# Mutating a nanobody against a tRNA-binding domain

The target is the tRNA-binding domain of the phenylalanine--tRNA ligase beta subunit from Campylobacter jejuni.

Target sequence: LKAPDKVVVGYVKEKIKHENSDKLSICQVDIGSETLQIVCGAANVDAGQFVAVATKGAIMPNGMEIKEAKLRGVDSCGMLCSSLELGFEKINEGIMLLDESIGKLELGRPLN

Starting nanobody, numbered sequentially along the chain: EVQLVESGGGLVQPGGSLTLSCAASGSTIDDYSLAWYRQAPGKKRELVAGIIDEDYTHYMDSVKGRFTISRDNAKNSVYLQMNSLRAEDTAVYYCAANDLLKGLGDMDYWGQGTLVTVSS

In silico complex, binder last:
Amino acid sequence: LKAPDKVVVGYVKEKIKHENSDKLSICQVDIGSETLQIVCGAANVDAGQFVAVATKGAIMPNGMEIKEAKLRGVDSCGMLCSSLELGFEKINEGIMLLDESIGKLELGRPLN
Amino acid sequence: EVQLVESGGGLVQPGGSLTLSCAASGSTIDDYSLAWYRQAPGKKRELVAGIIDEDYTHYMDSVKGRFTISRDNAKNSVYLQMNSLRAEDTAVYYCAANDLLKGLGDMDYWGQGTLVTVSS
Repeated sequence: LKAPDKVVVGYVKEKIKHENSDKLSICQVDIGSETLQIVCGAANVDAGQFVAVATKGAIMPNGMEIKEAKLRGVDSCGMLCSSLELGFEKINEGIMLLDESIGKLELGRPLN
Repeated sequence: EVQLVESGGGLVQPGGSLTLSCAASGSTIDDYSLAWYRQAPGKKRELVAGIIDEDYTHYMDSVKGRFTISRDNAKNSVYLQMNSLRAEDTAVYYCAANDLLKGLGDMDYWGQGTLVTVSS
């Protein structure tokens, strides 16, 4: 499994729905060293999931750099990635959900 | 579900300008990330520009400083202003959308494309 640099294992500790958007969730995502607030529009995001987190400064396969941003008035400090965004084949709808098929799920472990 | 329709393509001389428009229907674009992709004959489709929010944009290196993506949520539209056009910009340009913050690499909805030809 080879993902871009700065893409790490994270754990969604909390998910709350944005009151003014049917699609957006505000997630608190533990990456081991810190907890990041990440706004996510994928329908499958939920608390209790292990996820691929593109952290600030990651360069995605399409050339996009991940930045801190304010989205619909809420700070977002990363991106929860789908498998296709990481350059892999599709393995589920929405964001990629990690399990032990990639080895031990240590928070903050790089996926590169 | 959103439908996307591009317009504004055409023939233009090198150094010229065009504005591409993408009209959305079926849903508002408020909660979508939007992008322009292009595909030249014999080449892969490539991301040209994307807009996640008004202040969160991305451009491929070769168009940076020449192209500007923008969105107008009130008109349910996204635009690509193309200046200082070059022969290498010749392609079919596609508008694309996905759910906000799924990034720009996994687009769910695509328009049918509009042809831009840059030639003397």

All structures and binding effects here are computed predictions, not measurements.

## Tyr56→Leu + Asp106→Leu

Problem: Are these mutations expected to increase the binder's affinity?

Solution: No; a large decrease is expected. In the starting binder, Tyr56 in CDR2 rests against target Met64, Lys67 and Ala69 and hydrogen-bonds to the Lys67 backbone, while Asp106 in CDR3 bonds to target Ser82. Leucine side chains can form neither bond, but the mutant cannot be placed reliably, so the cause is uncertain. The starting sequence remains the working design.

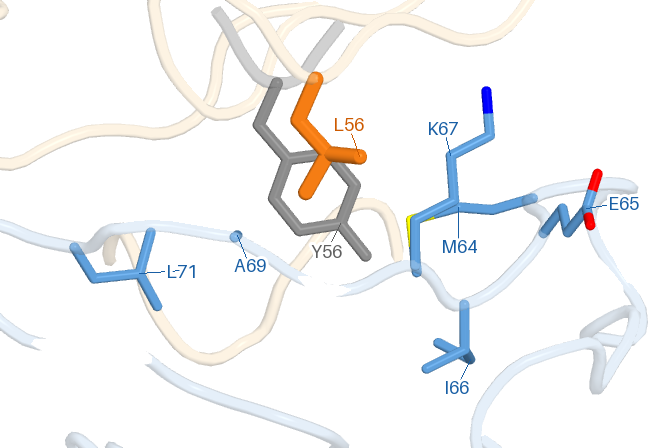
Tyr56→Leu, with the old side chain gray, the new one orange, and target residues including Met64, Lys67 and Ala69 blue. Dashes in these pictures mark polar contacts in a single prediction; the description keeps to bonds found in a majority of the models.

## Tyr32→Phe + Tyr56→Ser

Problem: Is this mutant predicted to bind worse?

Solution: Yes, far worse. Tyr32 in CDR1 only grazes target Lys23, so losing the binder's well-packed Tyr56 ring seems the likelier cause. No dependable binding arrangement emerges to confirm that.

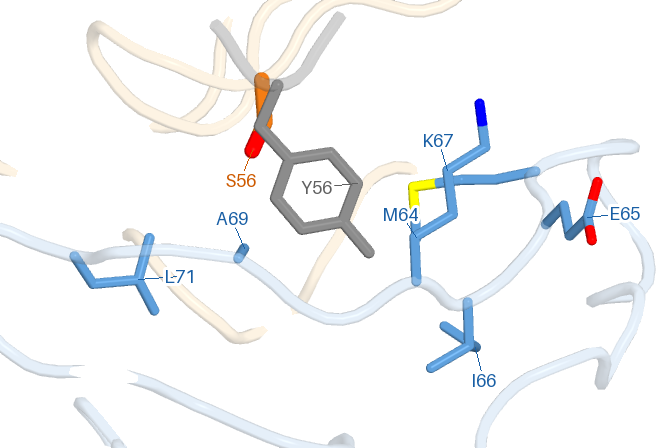
Tyr56→Ser beside target Met64, Lys67 and Ala69.

## Gly105→Lys

Problem: Does this mutant hold the target more tightly?

Solution: Seemingly not; its predicted grip loosens greatly. Gly105 in CDR3 brushes target Asn62 and Glu85. Despite the nearby negative charge, a long lysine may not fit, though the mutant's placement is too uncertain to tell.

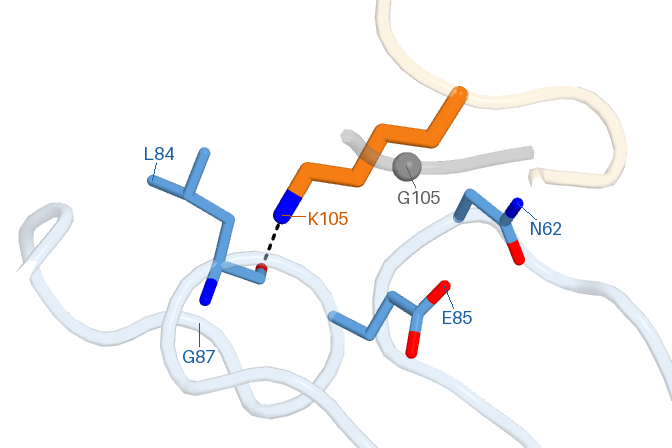
Gly105→Lys beside target Asn62, Leu84 and Glu85.

## Asp31→Thr + Leu101→Phe

Problem: Should we expect higher affinity from this pair?

Solution: No; essentially no change is expected. In CDR1, Thr31 gives up aspartate's hydrogen bond to target Ser21 and salt bridge to Arg72. In CDR3, Phe101 trades target Val39 and Leu71 for Cys40, Gly41, Ala42 and Gly94, and binder Leu100 loses its backbone bond to Gly41. The new packing may offset the lost bonds. Neither mutation is kept.

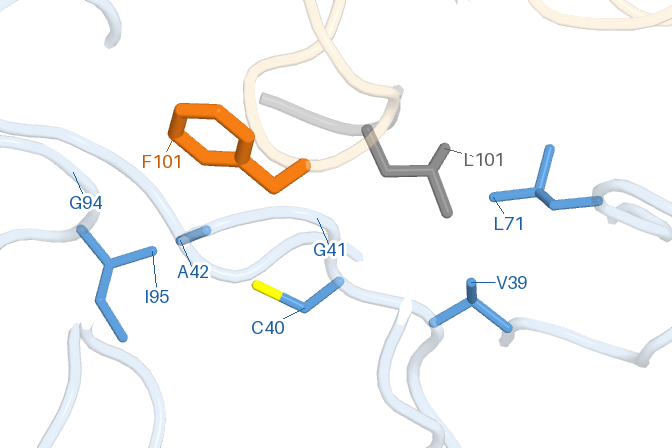
Leu101→Phe among target Val39, Gly41, Ala42 and Leu71.

## Leu101→Gly + Gly105→Ser

Problem: Will this mutant bind worse in the prediction?

Solution: No, better. Gly101 only skims target Val39 and Leu71, where leucine packed, while Ser105 hydrogen-bonds to target Asn62 and leans on Glu85. Elsewhere, binder Asp30 gains contact with target Arg72, and binder Asp106 loses its bond to target Ser82. Glycine may let CDR3 settle differently, but the two effects are not separated here. Both mutations enter the working design.

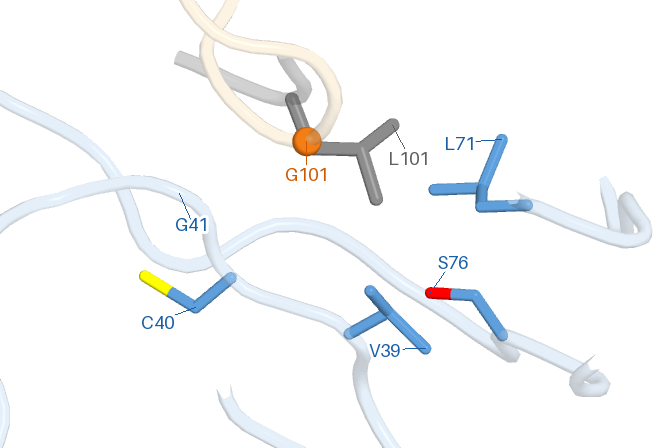
Leu101→Gly beside target Val39, Gly41 and Leu71.

## Lys102→Ser

Problem: Does this mutation tighten the modelled grip?

Solution: Seemingly yes. Lys102 in CDR3 lies against target Gly41 and Ala42, whereas serine only brushes Met79 and Glu85. Meanwhile, binder Tyr32 and Tyr56 gain packing on target Lys23 and Met64, respectively, so a smaller residue may help the other loops seat. Ser102 joins the working design.

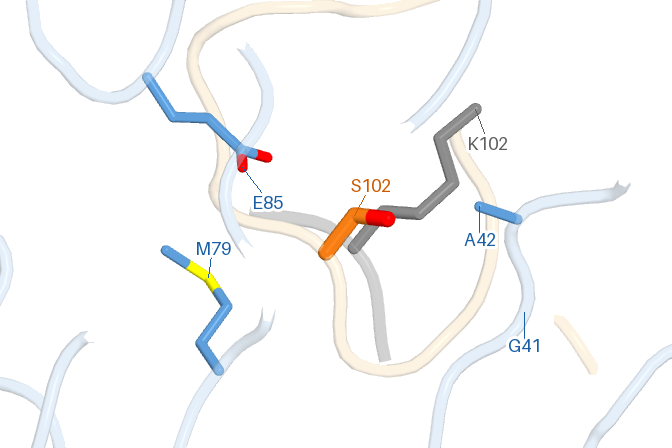
Lys102→Ser with target Gly41, Ala42, Met79 and Glu85.

## Asn98→Glu + Gly103→Arg

Problem: Are these CDR3 mutations expected to raise affinity?

Solution: No; a large drop is expected. Asn98 has no lasting contact, and its replacement puts a negative charge near target Glu85, probably repelling it. Arg103 reaches target Ile66 and Met79 but loses glycine's backbone bond to Glu85. Either could hurt, and both are discarded.

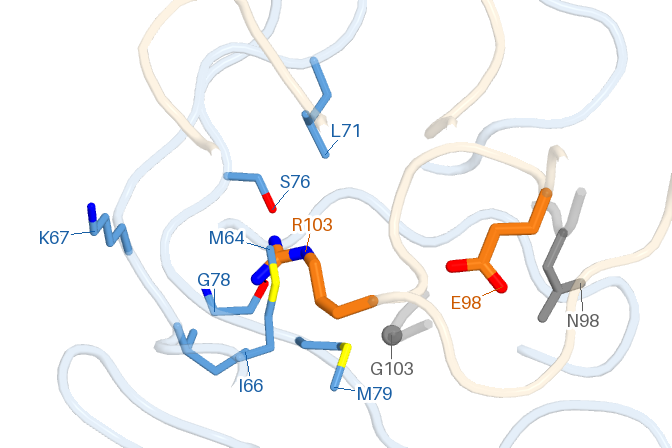
Gly103→Arg + Asn98→Glu with target Ile66, Gly78 and Met79.

## Gly103→Asp + Asp108→Ile

Problem: Is binding predicted to suffer in this mutant?

Solution: Yes, it worsens. Asp103 keeps the backbone bond to target Glu85 but sets a carboxylate beside that acid and among target Met60, Met64 and Met79, probably a poor home for a charge. Ile108, later in CDR3, removes a like-charge pairing with target Glu93, but any benefit falls short.

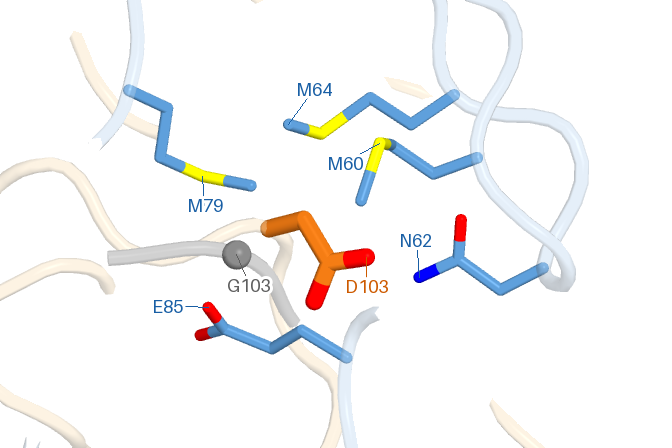
Gly103→Asp among target Met60, Met64, Met79 and Glu85.

## Leu104→Ile + Ser105→Gly

Problem: Does this CDR3 mutant hold on more firmly?

Solution: Seemingly not; its predicted grip stays similar. Isoleucine covers target Met64 as leucine does. The backbone bond to target Glu85 shifts from binder Gly103 to Gly105, perhaps an even trade. The working design stays unchanged.

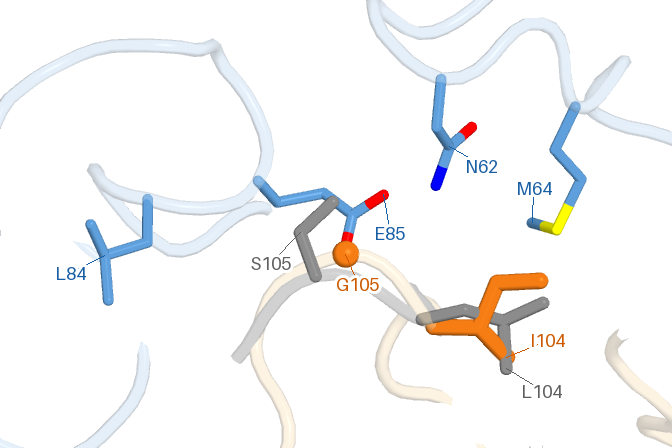
Leu104→Ile + Ser105→Gly with target Asn62, Met64 and Glu85.

## Tyr56→Asn + Asp99→Gln

Problem: Is a gain in affinity expected here?

Solution: No; a decrease is expected. Asn56 bonds to the target's Glu68 backbone but surrenders tyrosine's packing and its bonds to the Glu65 and Lys67 backbones. Gln99 in CDR3 picks up target Lys23 as binder Tyr32 releases it. The missing ring is again a plausible cause.

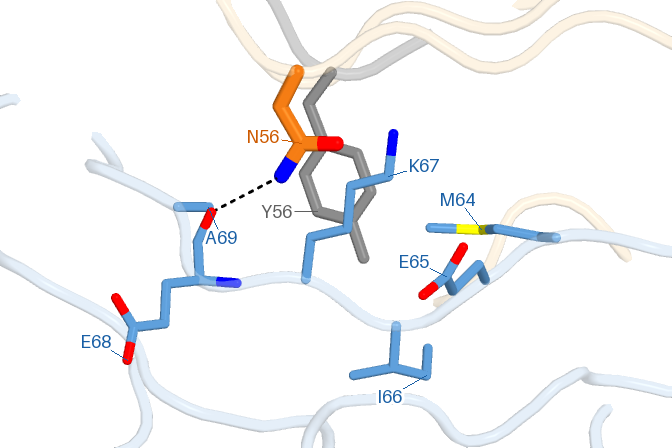
Tyr56→Asn beside target Met64, Lys67 and Glu68.

## Ser105→Gly

Problem: Is this reversion predicted to bind worse?

Solution: No, about equally. The hydrogen bond to target Asn62 disappears, and binder Asp106 exchanges a salt bridge with target Lys90 for contact with Glu85. Ser105 stays but appears dispensable, hinting that Leu101→Gly drives their earlier joint gain.

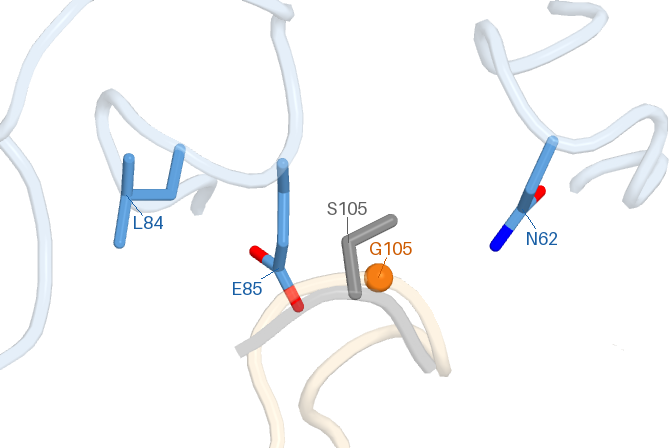
Ser105→Gly beside target Asn62, Leu84 and Glu85.

## Tyr56→Asn + Ser102→Arg

Problem: Does this pair give a tighter hold?

Solution: Seemingly not; the computed grip loosens. Arg102 forms a salt bridge with target Glu85 and meets Ala42 and Gly94, but Asn56 merely grazes target Lys67, Glu68 and Ala69. Lost aromatic packing, renewed bulk at binder position 102, or both may outweigh the new bridge.

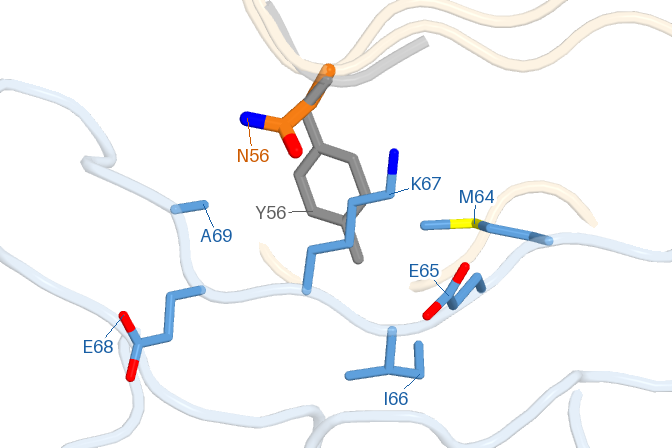
Tyr56→Asn with target Lys67, Glu68 and Ala69.

## Gly103→Val + Asp108→Gly

Problem: Should these mutations increase affinity?

Solution: No; a decrease is predicted. Val103 nestles against target Met60 and Met79, and Gly108 removes the charge near target Glu93. However, binder Ser105 and Asp106 lose their links to target Asn62 and Lys90, suggesting that the loop shifts unfavorably.

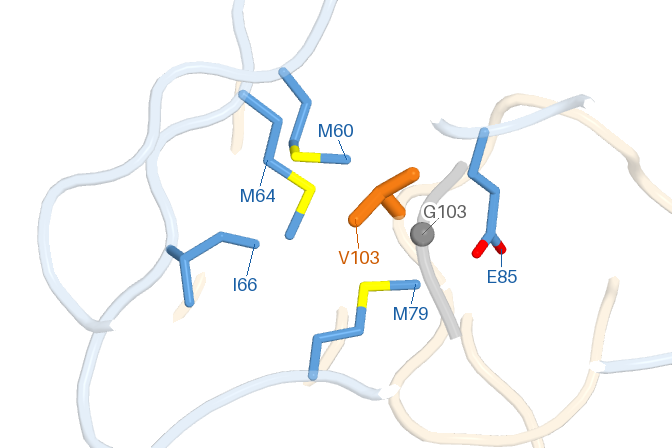
Gly103→Val among target Met60, Met79 and Glu85.

## Tyr32→Leu + Tyr56→Phe

Problem: Is this mutant expected to bind more weakly?

Solution: Yes, much more weakly. Leu32 lets go of target Lys23. Phe56 still lies against target Met64 and Lys67 but loses Ala69 and, lacking a hydroxyl, the bonds to the Glu65 and Lys67 backbones. A ring alone may be insufficient, though Leu32 could share the blame.

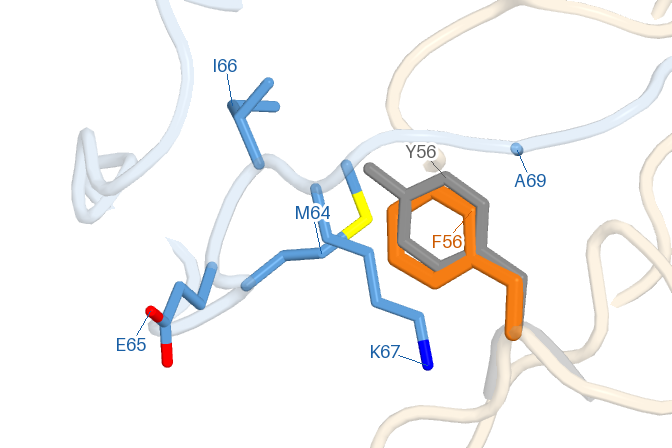
Tyr56→Phe beside target Met64, Glu65 and Lys67.

## Gly103→Leu

Problem: Does leucine here strengthen the hold?

Solution: Seemingly not; the modelled grip weakens. Leu103 contacts target Met60, Met64 and Met79 and keeps the backbone bond to Glu85, yet binder Ser105 loses its bond to target Asn62. This lone mutation suggests that glycine's small size or backbone freedom is worth more than added hydrophobic contact.

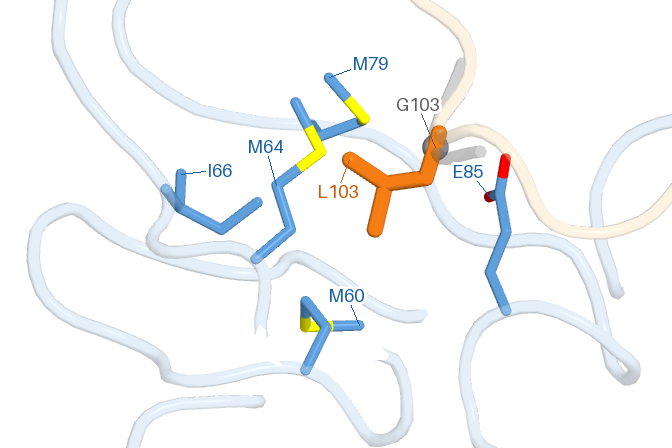
Gly103→Leu among target Met60, Met64, Met79 and Glu85.

## Asp30→Ser + Ser105→Arg

Problem: Is affinity expected to rise with this pair?

Solution: No; a steep fall is expected. Ser30 in CDR1 retains little of aspartate's contact with target Arg72. Arg105 bonds to the target's Leu84 backbone, but binder Gly103 and Asp106 lose their links to target Glu85 and Lys90. As with lysine, a long positive side chain at 105 may disturb the loop.

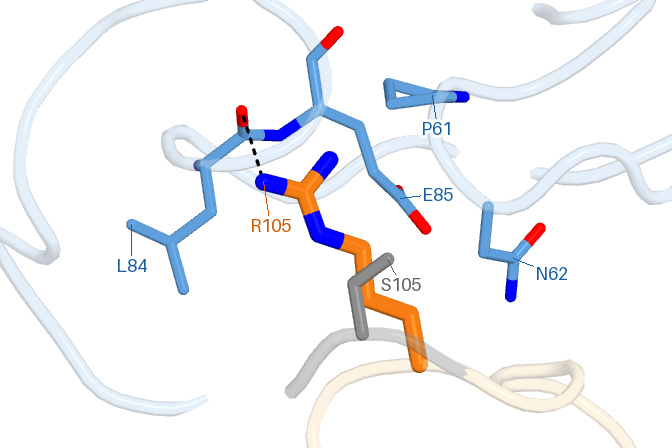
Ser105→Arg beside target Asn62, Leu84 and Glu85.

## Leu100→Gly + Asp106→Glu

Problem: Is this CDR3 mutant predicted to bind worse?

Solution: Yes, far worse. Gly100 keeps the backbone bond to target Gly41 but abandons leucine's packing against Leu24, Leu71 and Arg72. Glu106 swaps the salt bridge with target Lys90 for a hydrogen bond to Ser82. Uncovering the hydrophobic patch seems the costlier change, though it is not tested alone.

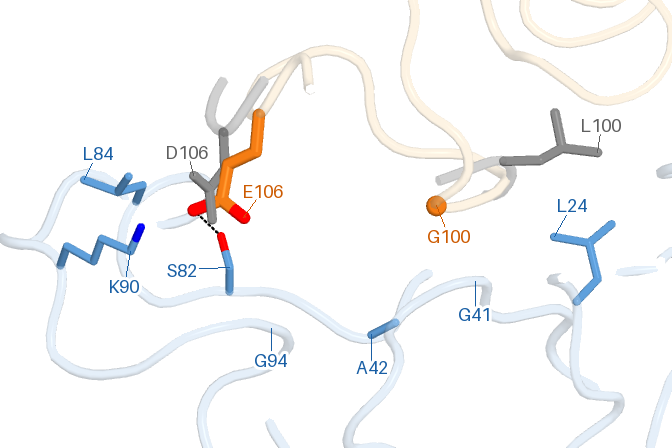
Asp106→Glu + Leu100→Gly with target Leu24, Gly41, Ser82 and Lys90.

## Asn98→Arg + Ser102→Gly

Problem: Does this mutant grip more tightly in the prediction?

Solution: Seemingly yes. Arg98 turns an idle position into a salt bridge with target Glu85, while Gly102, like serine, only skims target Met79 and Glu85. Binder Asp99 gains a bond to the target's Ala42 backbone, although binder Ser105 and Asp106 lose their links to target Asn62 and Lys90. Charge pairing is a likely explanation, but glycine's flexibility may contribute. Both mutations are kept.

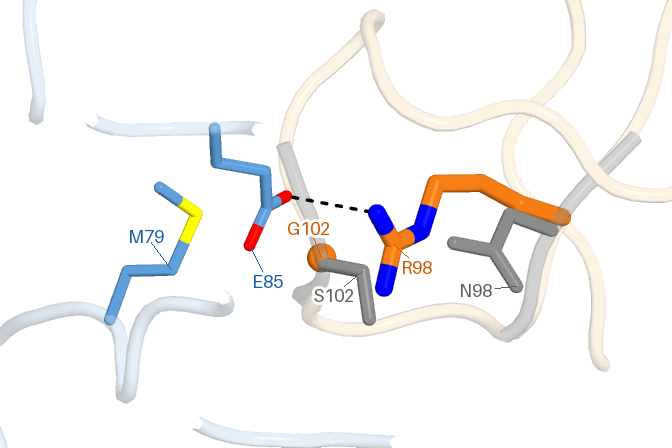
Ser102→Gly + Asn98→Arg with target Met79 and Glu85.

## Asn98→Arg + Leu101→Gly + Lys102→Gly + Gly105→Ser

The best design carries these four CDR3 mutations. Its interface is modelled with confidence, and it is predicted to bind far better than the start.

Final sequence: EVQLVESGGGLVQPGGSLTLSCAASGSTIDDYSLAWYRQAPGKKRELVAGIIDEDYTHYMDSVKGRFTISRDNAKNSVYLQMNSLRAEDTAVYYCAARDLGGGLSDMDYWGQGTLVTVSS

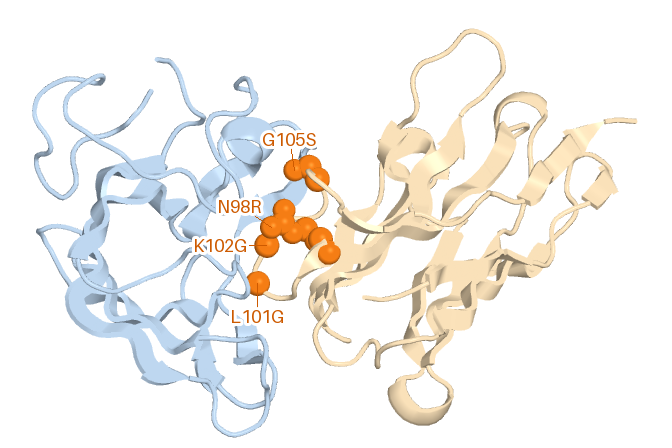
The final complex, with the target pale blue, the binder pale orange, and side chains that differ from the start as orange spheres.

## What this target wants from a binder

The predictions favor keeping two apparent anchors. Tyr56 offers a ring to target Met64, Lys67 and Ala69 and a hydroxyl to the nearby backbone, while Leu100 covers target Leu24 and Leu71. Binder Ile52, His58 and Leu104 also surround target Met64, binder Asp31 pairs with target Arg72, and binder Asp106 meets target Ser82 and Leu84.

Within CDR3, they favor small residues at 101 and 102, glycine at 103, and glycine or serine at 105. A positive side chain at 98 appears to suit target Glu85, though it is only tested alongside Gly102.

They disfavor replacing Tyr56, stripping Leu100, adding acids near target Glu85, and placing lysine or arginine at 105, although much of that evidence comes from paired mutations. At 103, every larger residue tried accompanies weaker predicted binding, even as it adds contacts.